Biochemist: Which surface does this 94-residue minibinder cover on its target, a SnoaL-like domain-containing protein from Actinomycetes?

Target: MGAPQDWAPYSSVEDAARVYLRDPDLALDQIRSVVEPSAIRSFVMSRGFTEESWGEALWQEVLVTDGHRLIMWRADDDMSTSDGGADRRRILMASVRSILLSTITDQVLSTEYDVLEDGTRRLAEVKLRLYTQLVTRARQKSVTETDIYCESFRFVKSVDNGGLAQMQRLLQFGRVLSQSL

Starting binder: MKRKRTKVEGSLDRETGRLKLWWKGEEPDPVLVIDVNAIPIPIKYFTPEVVEAFADEAEKQLREQPNDRNRQREVFRLTLEGGKLTAKSIEPLN

Structure prediction before any mutation:
Amino acid sequence: MGAPQDWAPYSSVEDAARVYLRDPDLALDQIRSVVEPSAIRSFVMSRGFTEESWGEALWQEVLVTDGHRLIMWRADDDMSTSDGGADRRRILMASVRSILLSTITDQVLSTEYDVLEDGTRRLAEVKLRLYTQLVTRARQKSVTETDIYCESFRFVKSVDNGGLAQMQRLLQFGRVLSQSL
Amino acid sequence: MKRKRTKVEGSLDRETGRLKLWWKGEEPDPVLVIDVNAIPIPIKYFTPEVVEAFADEAEKQLREQPNDRNRQREVFRLTLEGGKLTAKSIEPLN
Repeated sequence: MGAPQDWAPYSSVEDAARVYLRDPDLALDQIRSVVEPSAIRSFVMSRGFTEESWGEALWQEVLVTDGHRLIMWRADDDMSTSDGGADRRRILMASVRSILLSTITDQVLSTEYDVLEDGTRRLAEVKLRLYTQLVTRARQKSVTETDIYCESFRFVKSVDNGGLAQMQRLLQFGRVLSQSL
Repeated sequence: MKRKRTKVEGSLDRETGRLKLWWKGEEPDPVLVIDVNAIPIPIKYFTPEVVEAFADEAEKQLREQPNDRNRQREVFRLTLEGGKLTAKSIEPLN
């Protein structure tokens, strides 16, 4: 119930999570399992809804870096159909993924601006894309067929998605990652 | 505000083995970077025509992915027959 407060004014991941996430205790417990809060140099939070056949599903996401790793906490609402599908129950799928920054092969930090009539530029969008060669895999299926699997990550903030303060935090996050590569 | 995305283009840097794909007009912001050296197919088979086919197949997958996902997965099936390499996008398995 109620819209969350913006996380961007807060300098600690704990304070930000408690005003912004639906499940802050789960997020903080899982993030702390892989990184000490004092080691966190930058973070970004996002949340939103997707339409599913059974209703609205909330997703929540926290990006963290300690200057050596990218740590991604993600939680998604889902629906389980146990034991033949007769009973449906809500579940929460949560994960923590840690990627060494040394394994990121390409990083693109992009900015888009509205150019106003007086010639000033106003930030409209920030996008961070990350590519890693560790997740590019090939599996030979036959003498003639090979399947390749590619993975990349895209994080976006805009006027309509998070607002100016969150855009500035994503820009800062991307700069911290670049300095650590 | 965003330009209409109509076409994915690609190029292969043969010295590094990096195949980069991007929406036309959005260079240098690639949507996909593939290390062809991780693929057990000699790089000579990745002709400009194959790179273009890769871009076409990536375009199909990218148009079908939800914009709210921060993780992008692309799966391609490469077929090498009679010295000719072809590529087809296939749906990722969860």

Structural biologist: Mostly beta strands. The binder's fourth strand and the loop before it pair with the target's backbone from Thr144 to Arg154, while its third strand lies by target Tyr131. Every structure and effect described here is computed, not measured. Each trial edits the parent sequence, meaning the best binder so far, and only improvements carry forward.

Biochemist: Take p.Phe76Met. Binder Phe76, in the fourth strand, rests against target Ile148 and pairs with its backbone.

Structural biologist: Predicted affinity is about the same. Methionine keeps both contacts, suggesting that another sizeable nonpolar side chain can serve here.

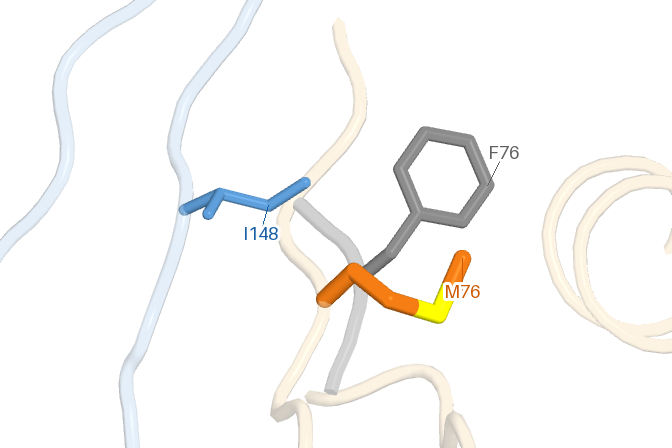
The p.Phe76Met edit, with the old side chain gray, the new one orange and target Ile148 blue. Dashes in these pictures mark polar contacts in a single prediction; the text goes by what most predictions agree on, which may be fewer bonds.

Biochemist: What about p.Asn67Gln, at a binder loop residue that only grazes target Arg154?

Structural biologist: The calculation has no real preference. The longer amide is just as peripheral, which probably explains why.

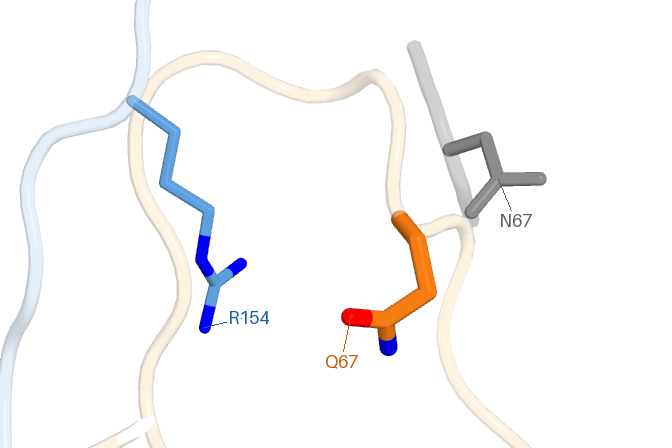
The p.Asn67Gln edit near target Arg154.

Biochemist: In the fourth strand, binder Leu80 pairs with the backbone of target Thr144. What does p.Leu80Lys do?

Structural biologist: It leaves predicted binding essentially unchanged. Lysine keeps that hydrogen bond, which needs no particular side chain, although binder Pro40 loses contact with target Thr146.

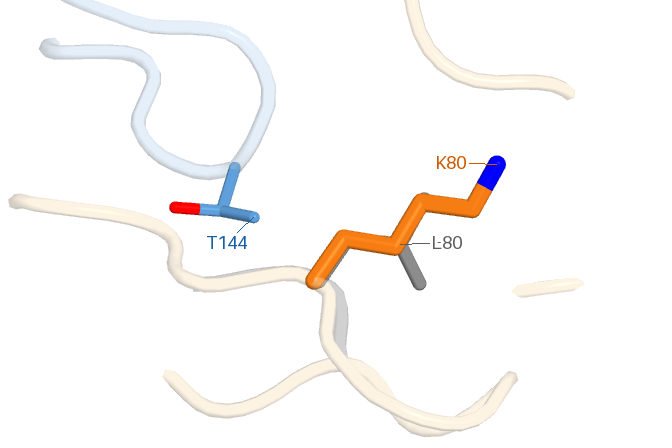
The p.Leu80Lys edit by target Thr144, with the old binder laid onto the new pose.

Biochemist: And p.Pro30Asp? This binder loop proline leans on target Val108 and makes a backbone hydrogen bond to target Tyr131.

Structural biologist: The variant is expected to bind about equally well. Aspartate gives up target Val108 but has backbone hydrogen bonds to Arg129 and Tyr131, and binder Leu32 meets target Cys150. Gains and losses may cancel.

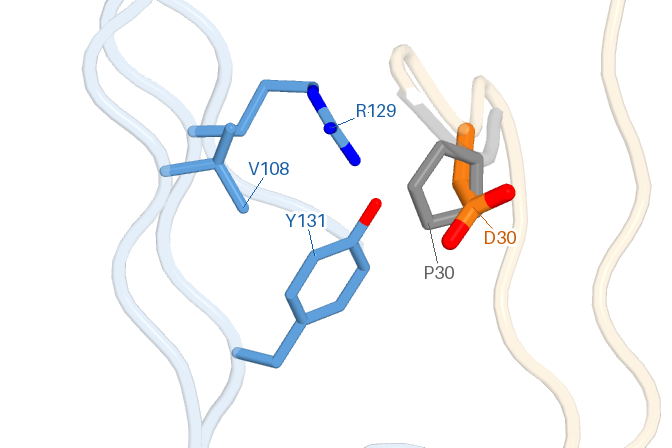
The p.Pro30Asp edit with target Val108, Arg129 and Tyr131.

Biochemist: Binder Asn70, in a loop, hydrogen-bonds to target Glu61, sits against it and Phe155, and pairs with the backbone of Arg154. How does p.Asn70Ser fare?

Structural biologist: Predicted affinity increases, and Ser70 enters the parent sequence. Serine keeps the hydrogen bonds and the Phe155 contact without pressing against Glu61. A shorter polar side chain may satisfy that carboxylate with less crowding.

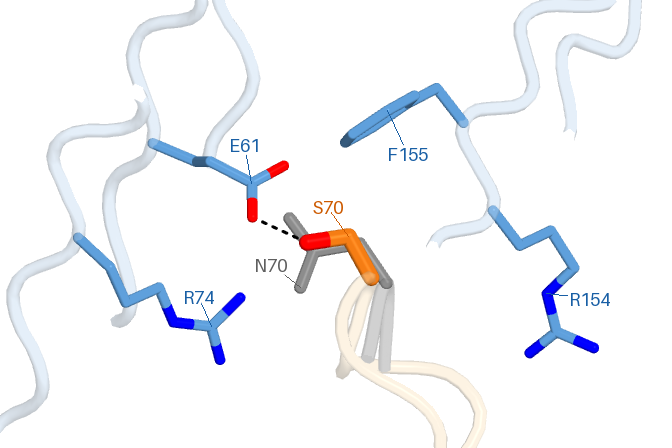
The p.Asn70Ser edit among target Glu61, Arg74, Arg154 and Phe155.

Biochemist: Binder Phe76 now touches target Cys150 as well as Ile148. What happens with p.Phe76Arg?

Structural biologist: It is predicted to bind far worse, so phenylalanine stays. No reliable pose emerges from which to read new contacts. Since methionine is tolerated, the likely problem is a charge on a nonpolar patch.

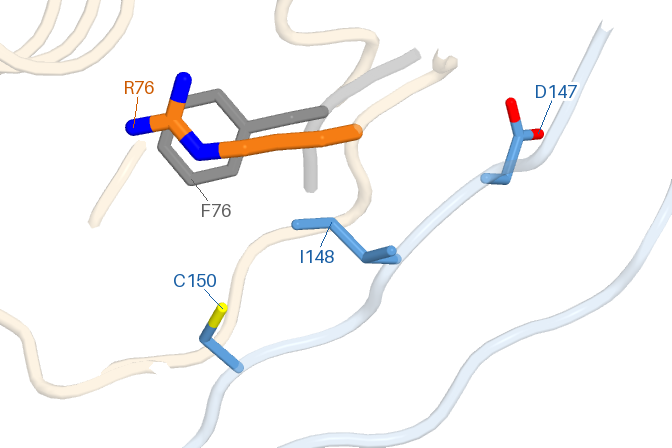
The p.Phe76Arg variant laid onto the earlier pose, by target Asp147, Ile148 and Cys150.

Biochemist: Consider p.Ser70Lys, replacing the binder serine that engages target Glu61, Arg154 and Phe155.

Structural biologist: That is disfavored by the calculation, and serine stays. Lysine instead touches target Thr50, forms a salt bridge with Glu52 and makes a backbone hydrogen bond to Arg74. These apparently cannot replace the anchoring that serine and asparagine both provide.

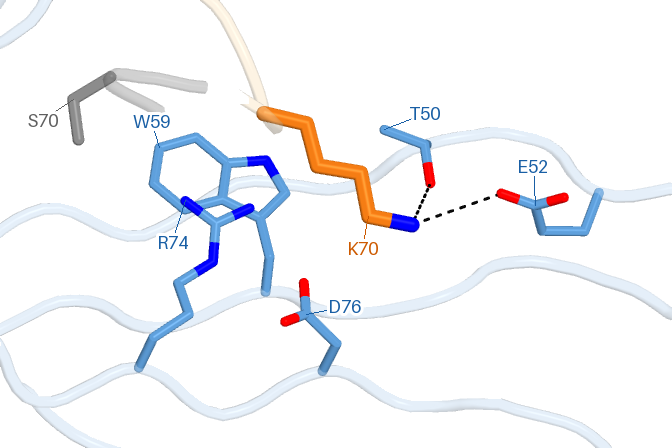
The p.Ser70Lys edit near target Thr50, Glu52 and Arg74, with the old binder laid onto the new pose.

Biochemist: Binder Arg77, in the fourth strand, lies against target Glu145 and forms a salt bridge with Asp147. What of p.Arg77Trp?

Structural biologist: Predicted affinity decreases sharply, and the binder can no longer be placed with confidence. Tryptophan probably fails because it offers bulk but no positive charge to these acidic neighbors.

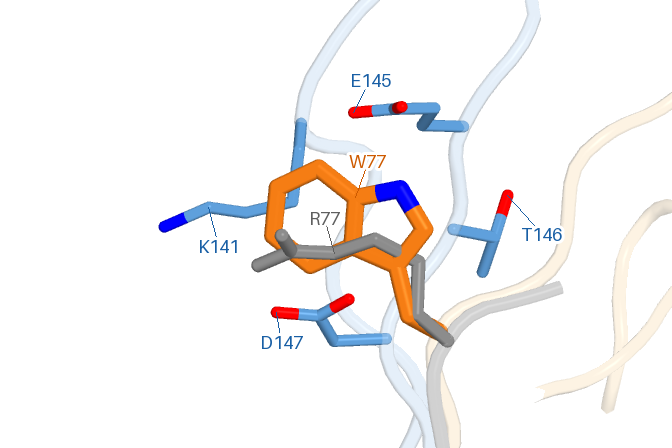
The p.Arg77Trp variant laid onto the earlier pose, near target Glu145 and Asp147.

Biochemist: Next door, binder Leu78 contacts target Ile148 and pairs with the backbone of Thr146. How about p.Leu78His?

Structural biologist: The variant is expected to be a much weaker binder, and its placement is uncertain. A polar ring is presumably a poor substitute for leucine against the target's isoleucine.

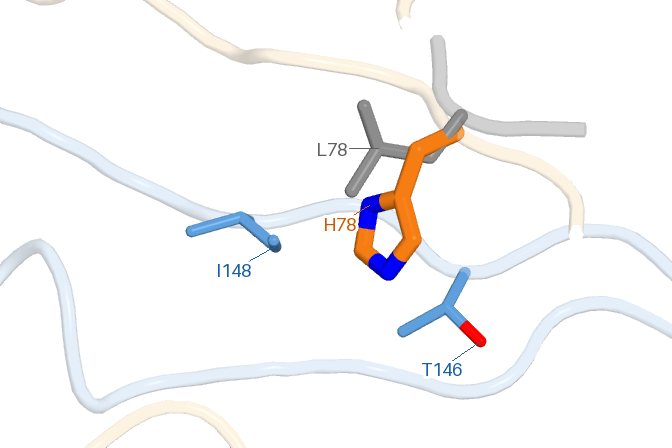
The p.Leu78His edit with target Thr146 and Ile148.

Biochemist: Back at binder Asn67, on the fringe of target Arg154, what does p.Asn67Pro do?

Structural biologist: Predicted binding hardly moves. Proline also only brushes Arg154, so this loop side chain seems to matter little.

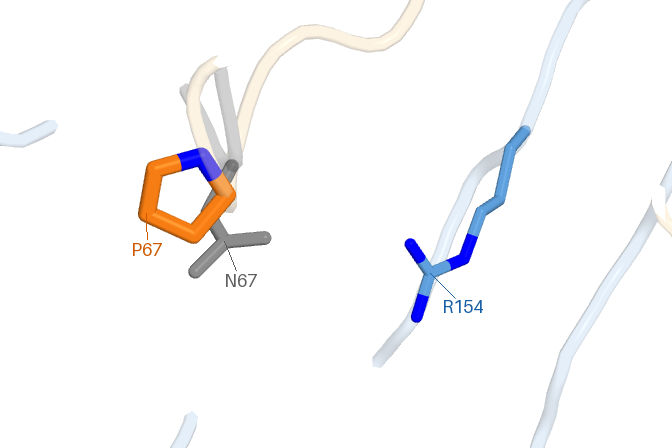
The p.Asn67Pro edit beside target Arg154.

Biochemist: The edit p.Glu81Lys reverses a charge in the binder's fourth strand, where glutamate touches target Thr144.

Structural biologist: The calculation rates the two about equally. Lysine has no lasting target contact, suggesting that the original one contributes little.

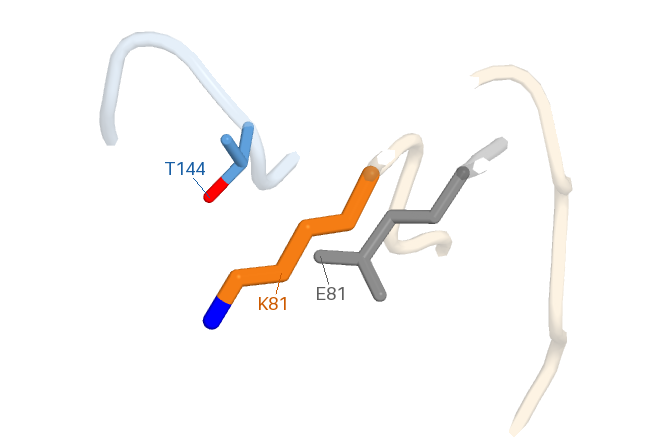
The p.Glu81Lys edit near target Thr144.

Biochemist: And p.Thr79Asn, in the same strand? Binder Thr79 scarcely reaches target Thr144 and Glu145.

Structural biologist: Expected affinity stays level. Asparagine skims the same residues, so there is probably little to gain or lose.

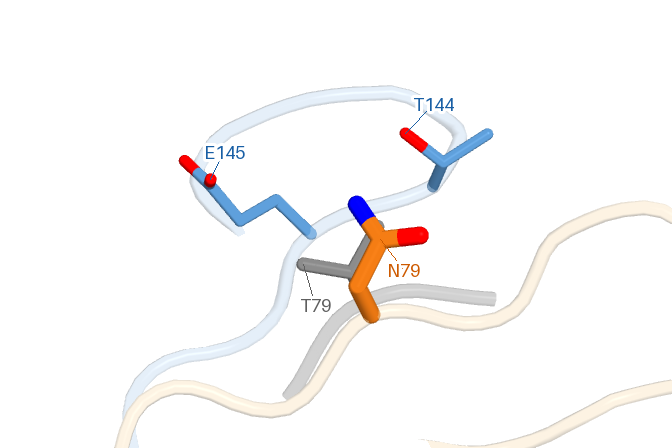
The p.Thr79Asn edit by target Thr144 and Glu145.

Biochemist: Binder Val75, also in that strand, rests on target Tyr149. What follows from p.Val75Gly?

Structural biologist: It is predicted to strengthen binding, and Gly75 joins the parent sequence. Glycine itself hardly meets the target, but binder Ile90 now contacts target Asp147 and Tyr149, and binder Thr79 contacts target Glu145. Glycine usually destabilizes strands, but removing bulk here may let the surrounding surfaces settle closer.

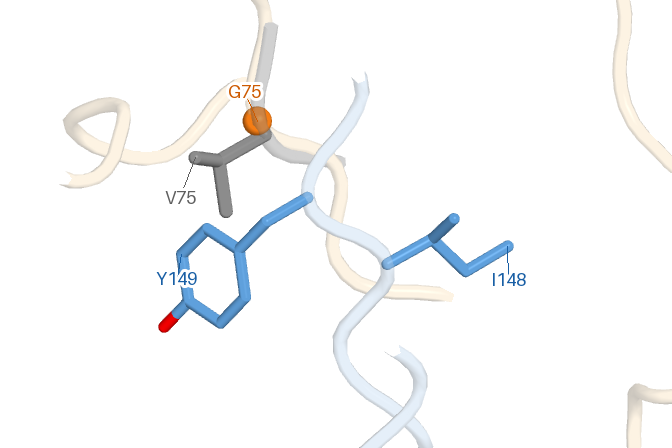
The p.Val75Gly edit by target Ile148 and Tyr149, with the old binder laid onto the new pose.

Biochemist: Binder Asp35, in the third strand, has no consistent target partner. Does p.Asp35Gln change anything?

Structural biologist: Not appreciably in predicted affinity. Glutamine touches target Val135 and makes a backbone hydrogen bond to Thr136, while binder Thr79 loses target Glu145. New contacts need not bring a net gain.

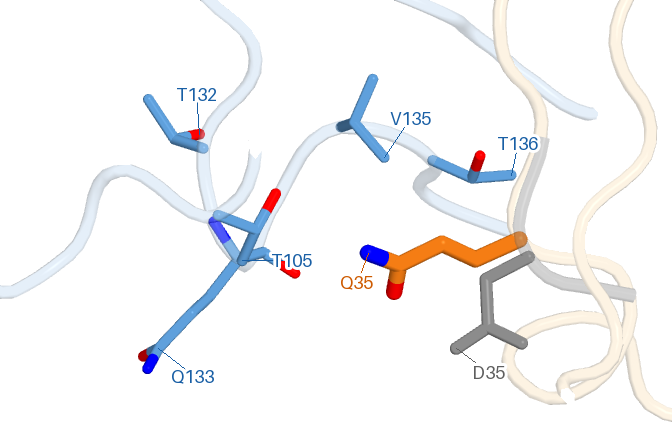
The p.Asp35Gln edit near target Gln133, Val135 and Thr136, with the old binder laid onto the new pose.

Biochemist: What about p.Glu74Phe? Binder Glu74, in the fourth strand, meets target Cys150 through backbone pairing alone.

Structural biologist: It is favored by the calculation and becomes part of the parent sequence. Phenylalanine keeps the pairing and also lies against Cys150, plausibly covering a nonpolar spot that glutamate suits poorly. Elsewhere, binder Val31 gains a backbone hydrogen bond to target Ser152, and binder Arg71 settles against target Met72 and Arg97.

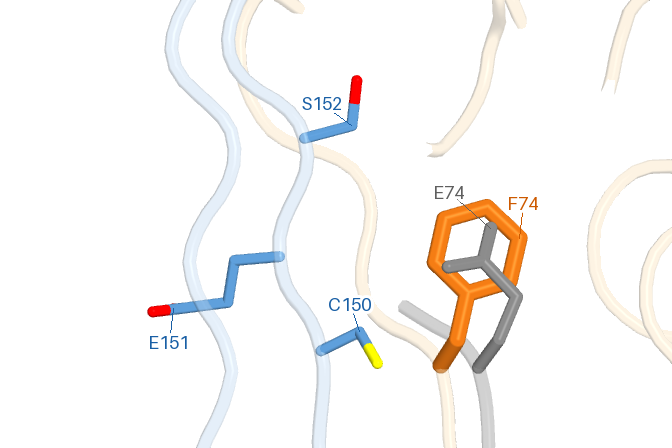
The p.Glu74Phe edit with target Cys150, Glu151 and Ser152.

Biochemist: Binder Leu93, in the C-terminal loop, touches target Tyr149. How does p.Leu93Ile compare?

Structural biologist: It is predicted to bind much the same. Isoleucine keeps the contact, so either branching pattern seems acceptable.

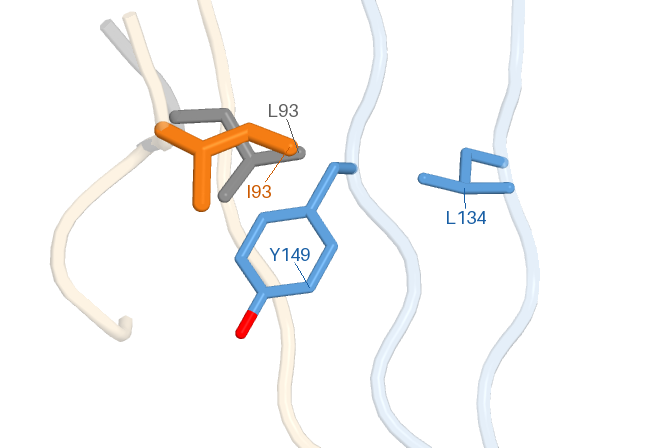
The p.Leu93Ile edit near target Leu134 and Tyr149.

Biochemist: And p.Gly75Ala, where the binder's glycine just skirts target Ile148 and Tyr149?

Structural biologist: Predicted affinity holds steady, so glycine stays. Alanine touches Tyr149 while binder Ile90 keeps its contacts, although binder Phe76 loses target Cys150. There seems to be room for a methyl group, but less for valine.

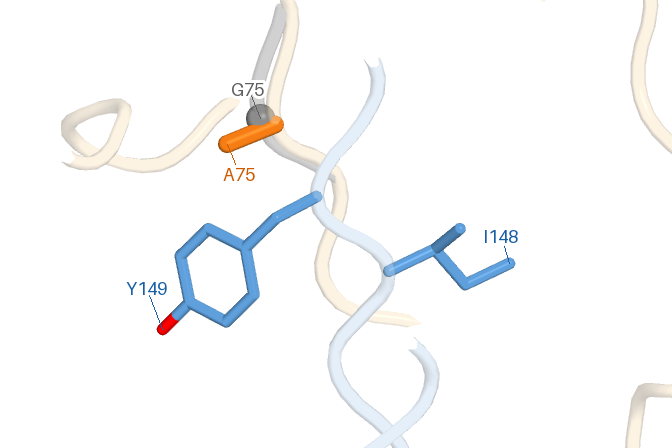
The p.Gly75Ala edit beside target Ile148 and Tyr149.

Biochemist: Which variant ranks highest overall?

Structural biologist: The one combining p.Asn70Ser, p.Glu74Phe and p.Val75Gly. It is predicted to bind far better than the starting binder, with a confidently modelled interface.

Its sequence: MKRKRTKVEGSLDRETGRLKLWWKGEEPDPVLVIDVNAIPIPIKYFTPEVVEAFADEAEKQLREQPNDRSRQRFGFRLTLEGGKLTAKSIEPLN

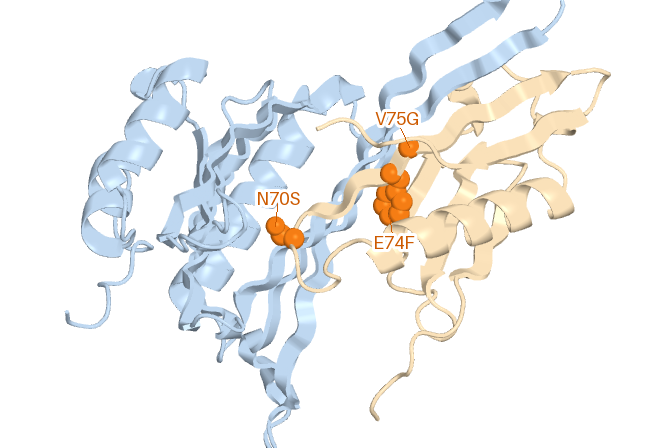
The whole final complex, with the target pale blue, the binder pale orange and the side chains that differ from the start as orange spheres.

Biochemist: So what does this target want from a binder?

Structural biologist: The predictions favor a strand paired along the target's backbone through binder positions 70, 72, 74, 76, 78 and 80. Facing target Ile148 and Cys150, they favor nonpolar binder side chains: phenylalanine at 74, phenylalanine or methionine at 76, and leucine at 78. On the strand's other face, they favor glycine or alanine at 75, opposite target Tyr149, and arginine at 77, opposite target Asp147. At binder position 70, a short hydrogen-bonding partner for target Glu61 does best, with serine leading the residues tried.

The calculation argues against arginine at 76, tryptophan at 77, histidine at 78 and, less severely, lysine at 70. The edits tried at binder positions 30, 35, 67, 79, 80, 81 and 93 make little predicted difference, so side-chain choice appears to matter most at 70 and from 74 to 78.